# Minibinder variants against an Actinomycetes family I36 peptidase inhibitor

The target is a peptidase inhibitor family I36 protein from Actinomycetes.

Target sequence: MRVSTALAGFTAAAGLIGLTAVPASAAPYDDCRGLQLVCVFEHPDHGGLAVWTGAEDGTYRINYRTRTTGSNVVNSSSSFAHIKAYSGGKSCYVYPGREANLPGGINDNIGQIVITNWNGGLPAC

Starting binder sequence: GPAIEFDKDGNLVSVDKNASKEELIASFRKAIAEQKKKGGYDKKTTSPYDKSPEAVKRRKAARKMYISFFQIMQDL

All structures here are computed, and each effect on binding is a model's judgement of the interface rather than a measurement.

## 1. A62L+I67V

The A62L+I67V candidate is predicted to bind more strongly than the starting design, which serves as the first reference. Both replacements lie in binder helix 2. Leu62 rests on target Leu35, as alanine did, but offers more hydrophobic surface. The smaller Val67 meets target Gly54 where isoleucine met Ala55. Nearby, binder Arg63 gains contact with target Leu37, and binder Tyr66 gains a backbone hydrogen bond with target Thr53.

Better cover for Leu35 and a closer seating of the helix are both plausible reasons, but the two replacements cannot be separated. This candidate becomes the reference.

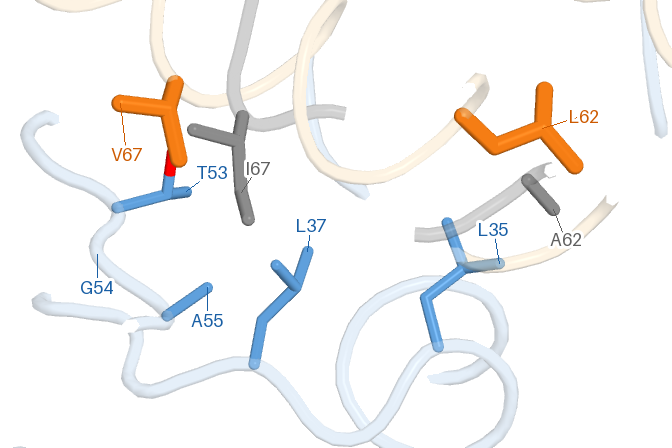
A62L+I67V beside target Leu35, Leu37, Thr53, Gly54 and Ala55, with old side chains gray, new ones orange and target residues blue. The close-ups each come from a single predicted structure, whose polar contacts are dashed; the discussion ignores those that don't recur across predictions.

## 2. K43S

With K43S, the binder's predicted affinity for the target rises. Lys43, in the binder loop between the helices, has no stable partner. Ser43 lies against target Asp30 and Asp31 and hydrogen-bonds to Asp31, while binder Lys44 gains a salt bridge to Asp30. Lysine might seem the natural match for an acidic patch, but a short hydroxyl side chain probably holds the loop where the neighboring lysine can supply the charge. K43S joins the reference.

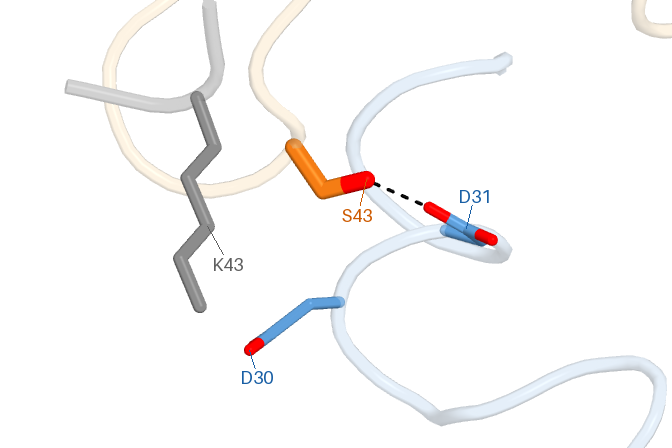
K43S near target Asp30 and Asp31, with the old binder laid onto the new pose.

## 3. Y41D+Y66K

Under Y41D+Y66K, computed affinity goes down sharply, and the model finds no reliable placement for the binder. In the reference, binder loop residue Tyr41 touches target Leu35 and hydrogen-bonds to the backbone of target Gly34. Binder Tyr66 sits among target Ala26, Ala27, Asp31, Leu35 and Leu37, with hydrogen bonds to Asp31 and the Ala26 backbone. Putting charges in place of two rings on this largely nonpolar surface is probably costly, though the share of each is unknown. Neither replacement is kept.

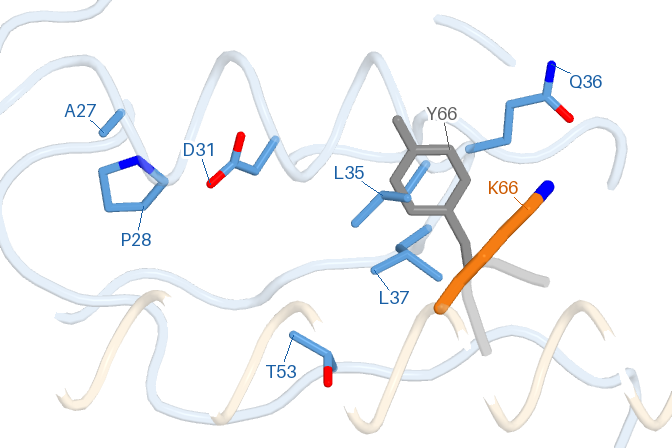
Y66K with target Ala27, Asp31, Leu35, Leu37 and Thr53.

## 4. P48Q+Y66H

P48Q+Y66H appears to impair binding in the model. Binder loop residue Pro48 rests on target Gly34 and makes a backbone hydrogen bond with target Gln36, whereas Gln48 only grazes that stretch. Binder His66 keeps most of the tyrosine's neighbors but neither of its hydrogen bonds, perhaps because it is shorter. New hydrogen bonds, from binder Tyr41 to target Asp31 and from binder Arg63 to the target Gln36 backbone, evidently do not compensate. The reference stands.

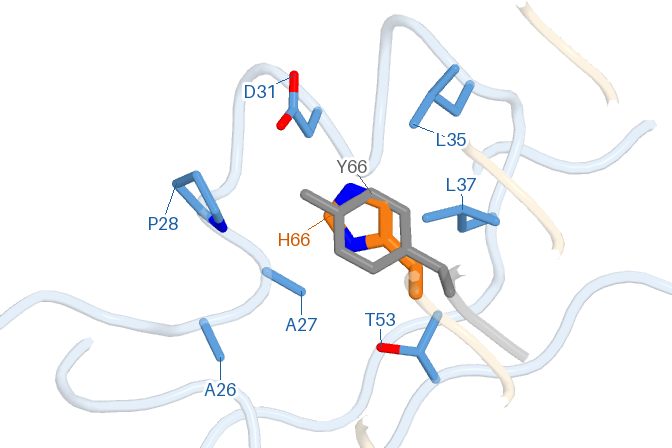
Y66H with target Ala26, Ala27, Asp31, Leu35 and Leu37.

## 5. F28I

From what the model says, F28I likely diminishes binding. Phe28, in binder helix 1, touches target Ala26, while Ile28 makes no lasting contact. The loss spreads to helix 2: binder Tyr66 loses its hydrogen bond to target Ala26, binder Phe69 leaves the same residue, and binder Phe70 leaves target Ala27. This suggests that the ring supports a cluster of aromatic side chains that a shorter, beta-branched residue fits poorly. The reference keeps Phe28.

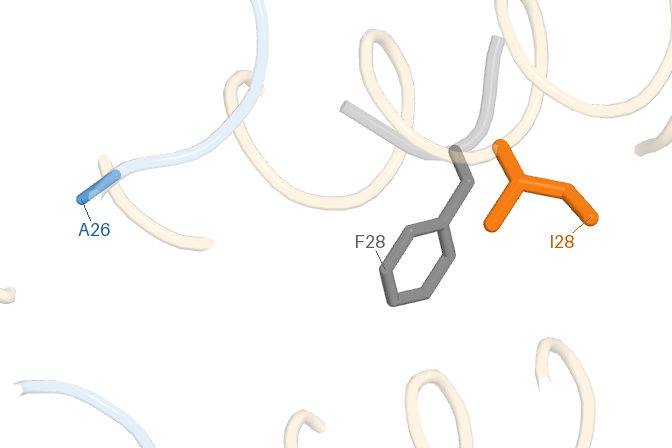
F28I beside target Ala26.

## 6. Y66R

For Y66R, predicted binding deteriorates severely versus the reference. No dependable complex emerges, so there are no new contacts to interpret. Arginine could in principle pair with target Asp31, but its flexible, charged side chain is probably a poor substitute for a ring lying against target Leu35 and Leu37. Because it stands alone, this replacement shows how sensitive the prediction is to binder position 66. It is dropped.

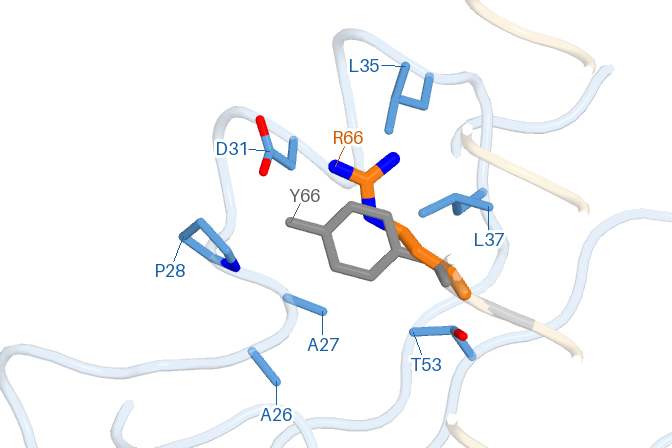
Y66R laid onto the reference pose, with target Ala26, Asp31, Leu35 and Leu37.

## 7. K44P+Y66L

The K44P+Y66L candidate is expected to bind far more weakly than the reference, and its position on the target is uncertain. Proline at binder position 44 removes the charge that pairs with target Asp30 and restricts the loop backbone. Leucine at binder position 66 remains hydrophobic but has neither a flat ring nor a hydroxyl for target Asp31. Either loss could contribute, and the reference is unchanged.

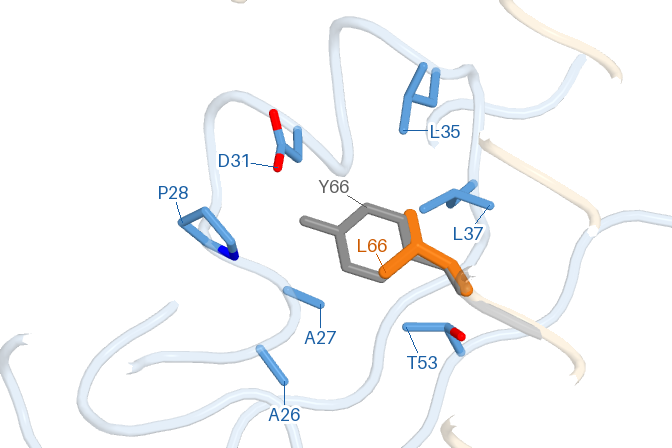
Y66L laid onto the reference pose, with target Ala26, Asp31, Leu35 and Leu37.

## 8. P48S+L62D

P48S+L62D appears to impair modelled binding greatly. Binder Ser48 gives up the proline's contacts with target Gly34 and Gln36. Binder Asp62 still meets target Leu35, but it presses a carboxylate against a hydrocarbon side chain, which is generally unfavorable. The salt bridge from binder Lys44 to target Asp30 and the hydrogen bond from binder Tyr66 to target Ala26 also disappear. A looser loop and a misplaced charge may both be involved, and neither replacement is carried forward.

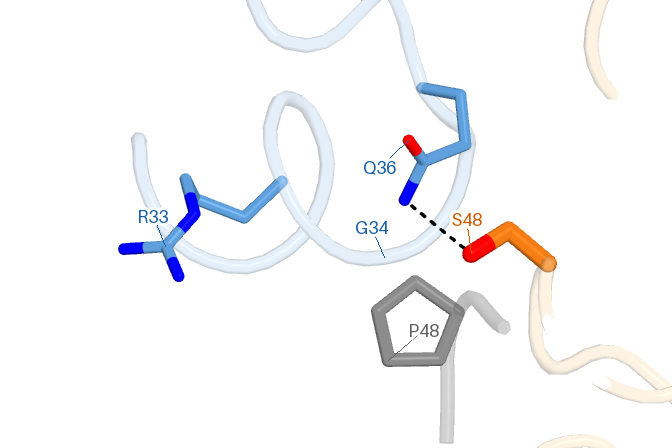
P48S beside target Arg33, Gly34 and Gln36.

## 9. F70L

According to the model, F70L likely weakens binding. Phe70, in binder helix 2, spans from target loop residues Ala26 and Ala27 to the stretch from Ala50 to Thr53. Leu70 reaches only target Trp52 and Thr53. Binder Phe28 and Phe69 also leave target Ala26, and binder Tyr66 loses its hydrogen bond there. Leucine seems to give up the ring's reach without adding any interaction in return, and it is not kept.

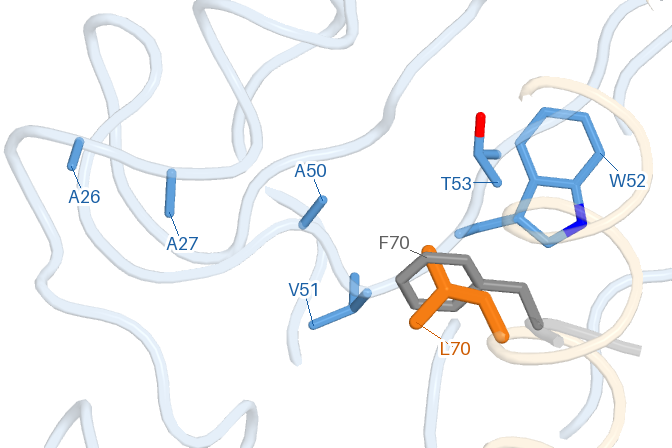
F70L with target Ala26, Ala27, Ala50, Val51, Trp52 and Thr53.

## 10. R29I+S43Y

With R29I+S43Y, predicted affinity falls. In binder helix 1, position 29 trades a contact with target Ala24 for one with Pro23. In the binder loop, Tyr43 touches target Asp30 but lacks serine's hydrogen bond to Asp31. Binder Lys44 loses its salt bridge, Pro48 its backbone hydrogen bond and Phe69 its contact with target Ala26, although binder Phe70 picks up target Val22. A bulky residue disturbing the loop would explain much of this, but R29I may contribute too. The reference stays.

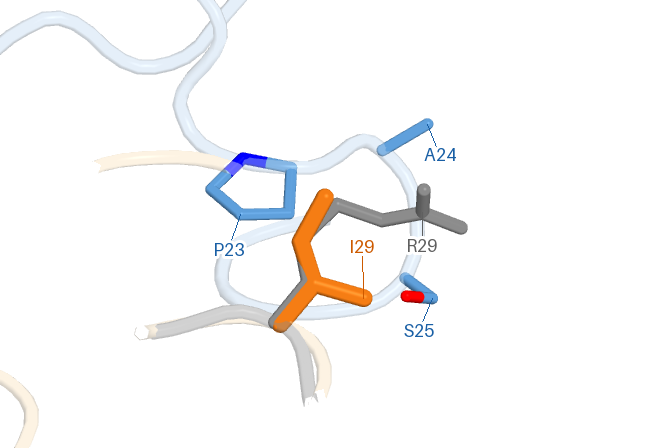
R29I beside target Pro23, Ala24 and Ser25.

## 11. R29M+Y49F

Under R29M+Y49F, computed affinity holds about steady. Binder Met29 contacts target Val22 instead of Ala24, and binder loop position 49 only brushes target Gln36, with or without its hydroxyl. Binder Gln74 gains a hydrogen bond to the target Arg61 backbone, while binder Ser43 and Phe69 lose some packing. These small gains and losses may cancel, and the candidate does not replace the reference.

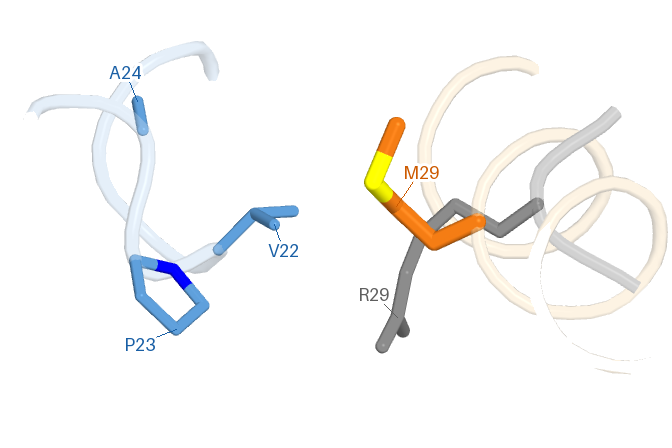
R29M beside target Val22, Pro23 and Ala24.

## 12. F70Y+Q74D

For F70Y+Q74D, modelled binding deteriorates versus the reference. Binder Tyr70 hydrogen-bonds to the target Ala50 backbone but no longer touches target Ala26 or Ala27. Near the end of binder helix 2, Asp74 keeps a hydrogen bond to the target Asn63 backbone and adds bonding to target Thr66, and binder Asp75 bonds to Asn63.

The binder also shifts, costing Phe28 and Tyr66 contacts with the target's Ala26–Ala27 loop. Extra hydrogen bonds apparently fail to repay the loss of that loop. Both replacements are set aside.

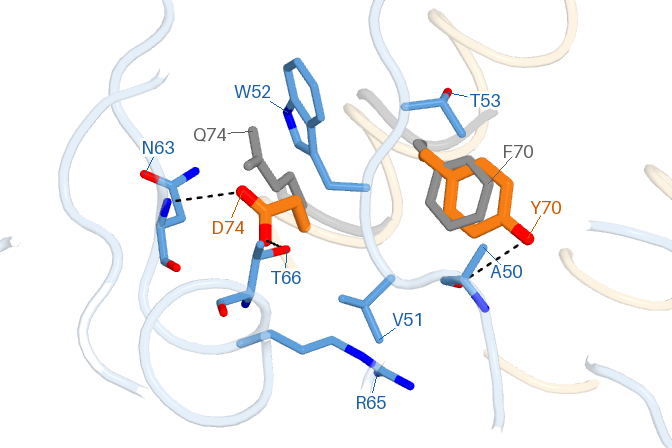
F70Y+Q74D with target Ala50, Trp52, Thr53, Asn63 and Thr66.

## 13. Y49T+L62Y

The Y49T+L62Y candidate is predicted to show much weaker binding than the reference. Binder Thr49 loses a marginal contact with target Gln36, and binder Tyr62 remains on target Leu35. In the binder loop, Ser43 loses its packing against target Asp31, and Pro48 its backbone hydrogen bond with Gln36. Tyrosine may be too bulky at 62, or the ring at 49 may help shape the loop, but the contacts do not fully explain so large a drop. The reference is retained.

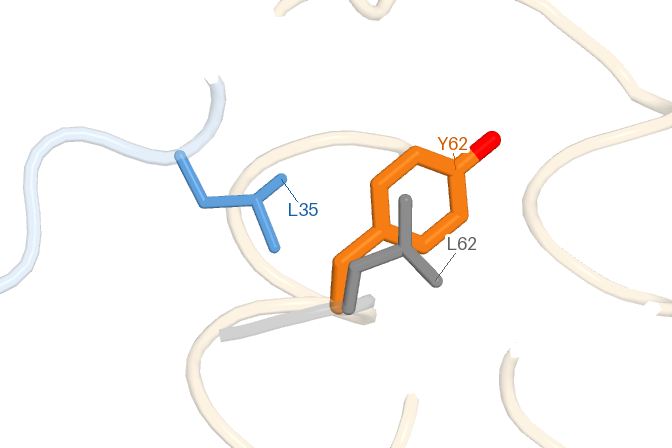
L62Y beside target Leu35.

## 14. K21R

With K21R, predicted affinity stays roughly where it was. Lys21, in binder helix 1, lies near the like charge of target Arg65. Arginine adds some contact with that residue but preserves the positive charge, so any repulsion presumably remains. The replacement is not adopted.

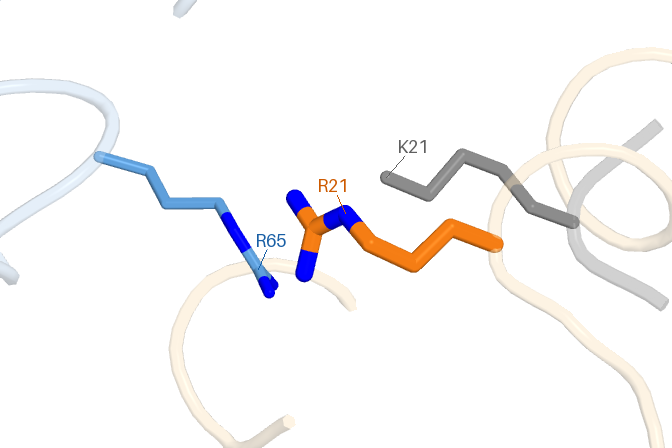
K21R beside target Arg65.

## 15. K21Y+F28L

Under K21Y+F28L, modelled affinity is essentially unchanged. Binder Tyr21 lies against target Arg65 without the charge conflict, and binder Leu28 keeps the contact with target Ala26 that isoleucine loses. The binder shifts, and its Met73 gains a backbone hydrogen bond with target Asn63. Against this, binder Pro48 and Tyr66 lose their hydrogen bonds to target Gln36 and Ala26 respectively, and binder Phe69 leaves Ala26. The effects may offset one another, and the reference stays as it is.

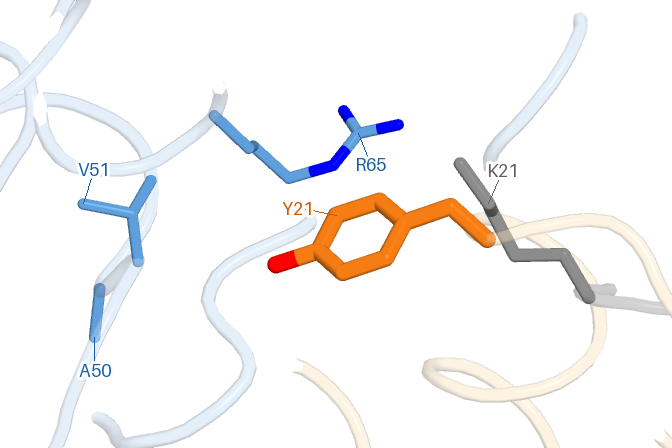
K21Y with target Ala50, Val51 and Arg65.

## 16. R29Y+F70N

R29Y+F70N appears to improve predicted binding by a wide margin. Where binder Arg29 touches only target Ala24, Tyr29 settles among target Val22, Pro23, Ala26, Pro28 and Leu49, a nonpolar patch well suited to a broad ring. Binder Asn70 contacts only target Trp52 and Thr53, like Leu70 in candidate 9, but its amide also hydrogen-bonds to the Thr53 backbone.

Elsewhere, binder Ala26 meets target Ala21, binder Tyr66 meets target Thr53, and binder Met73 forms a backbone hydrogen bond with target Asn63. Binder Phe28 and Ser43 lose some packing, and Pro48 loses its hydrogen bond. Tyr29 plausibly takes over the hold on the target loop from Phe28 and Phe70, allowing a smaller polar residue at 70. Neither replacement is tested alone, so the credit belongs to the pair, and both enter the reference.

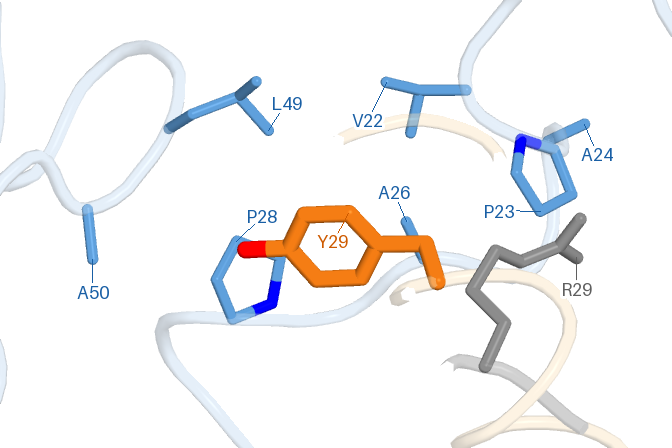
R29Y with target Val22, Pro23, Ala24, Ala26, Pro28 and Leu49.

## 17. I25V+Y66F

From what the model says, I25V+Y66F likely diminishes binding. Position 25, in binder helix 1, only skims target Val22 and Leu49 with either side chain. Binder Phe66 still lies against target Asp31, Leu35 and Leu37, but without a hydroxyl it loses the hydrogen bond to Asp31. It gains a backbone hydrogen bond with target Thr53, and binder Arg63 reaches target Ala55. The missing hydroxyl is the likelier cause, although I25V cannot be excluded. Neither replacement is kept.

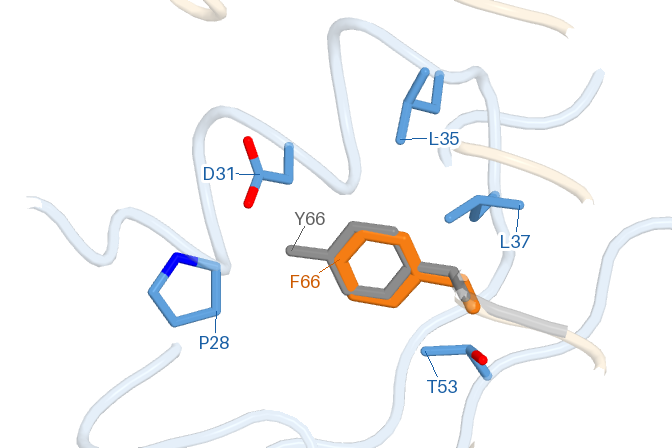
Y66F with target Pro28, Asp31, Leu35, Leu37 and Thr53.

## The final design and what the predictions favor

Candidate 16 is the best overall. It carries R29Y+K43S+A62L+I67V+F70N and is predicted to bind far better than the starting design.

Final binder sequence: GPAIEFDKDGNLVSVDKNASKEELIASFYKAIAEQKKKGGYDSKTTSPYDKSPEAVKRRKALRKMYVSFNQIMQDL

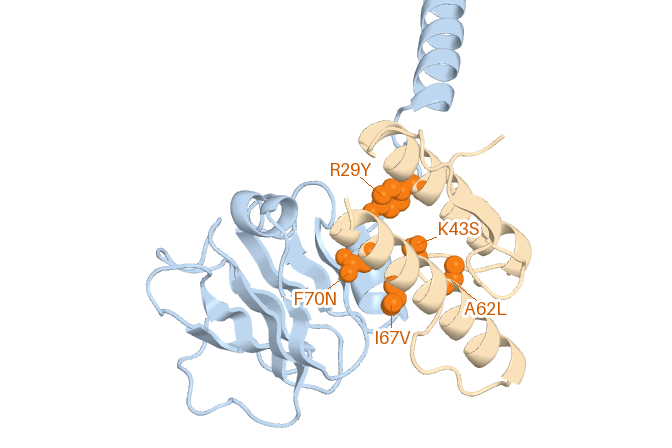
The whole final complex, with the target pale blue, the binder pale orange and side chains that differ from the start as orange spheres.

At the center of the interface, the predictions favor tyrosine at binder position 66, with its ring on target Leu35 and Leu37 and its hydroxyl available to Asp31. Every candidate that replaces it fares worse. Binder Tyr41, Arg59, Leu62 and Arg63 also surround target Leu35. A medium-sized hydrophobic residue looks best at 62, where leucine arrives together with Val67.

The target's acidic Asp30 and Asp31 favor a small hydrogen-bond donor at binder position 43, supported by salt bridges from binder Lys36 and Lys44. On the target's nonpolar patch around Val22 and Pro28, the favored partner is binder Tyr29, paired with Asn70 against the target strand at Trp52 and Thr53. Binder Met73 and Gln74 complete the interface with hydrogen bonds at target Asn63.

The predictions argue against a charge at binder position 66, and against Ile28 or Leu70 when nothing else takes over the target's Ala26 loop. Paired replacements give less certain warnings against charge or extra bulk at 62, a large residue at 43, and the removal of Lys44 or Pro48. Added hydrogen bonds are not enough in themselves: the favored designs combine them with close packing on the target's nonpolar surface.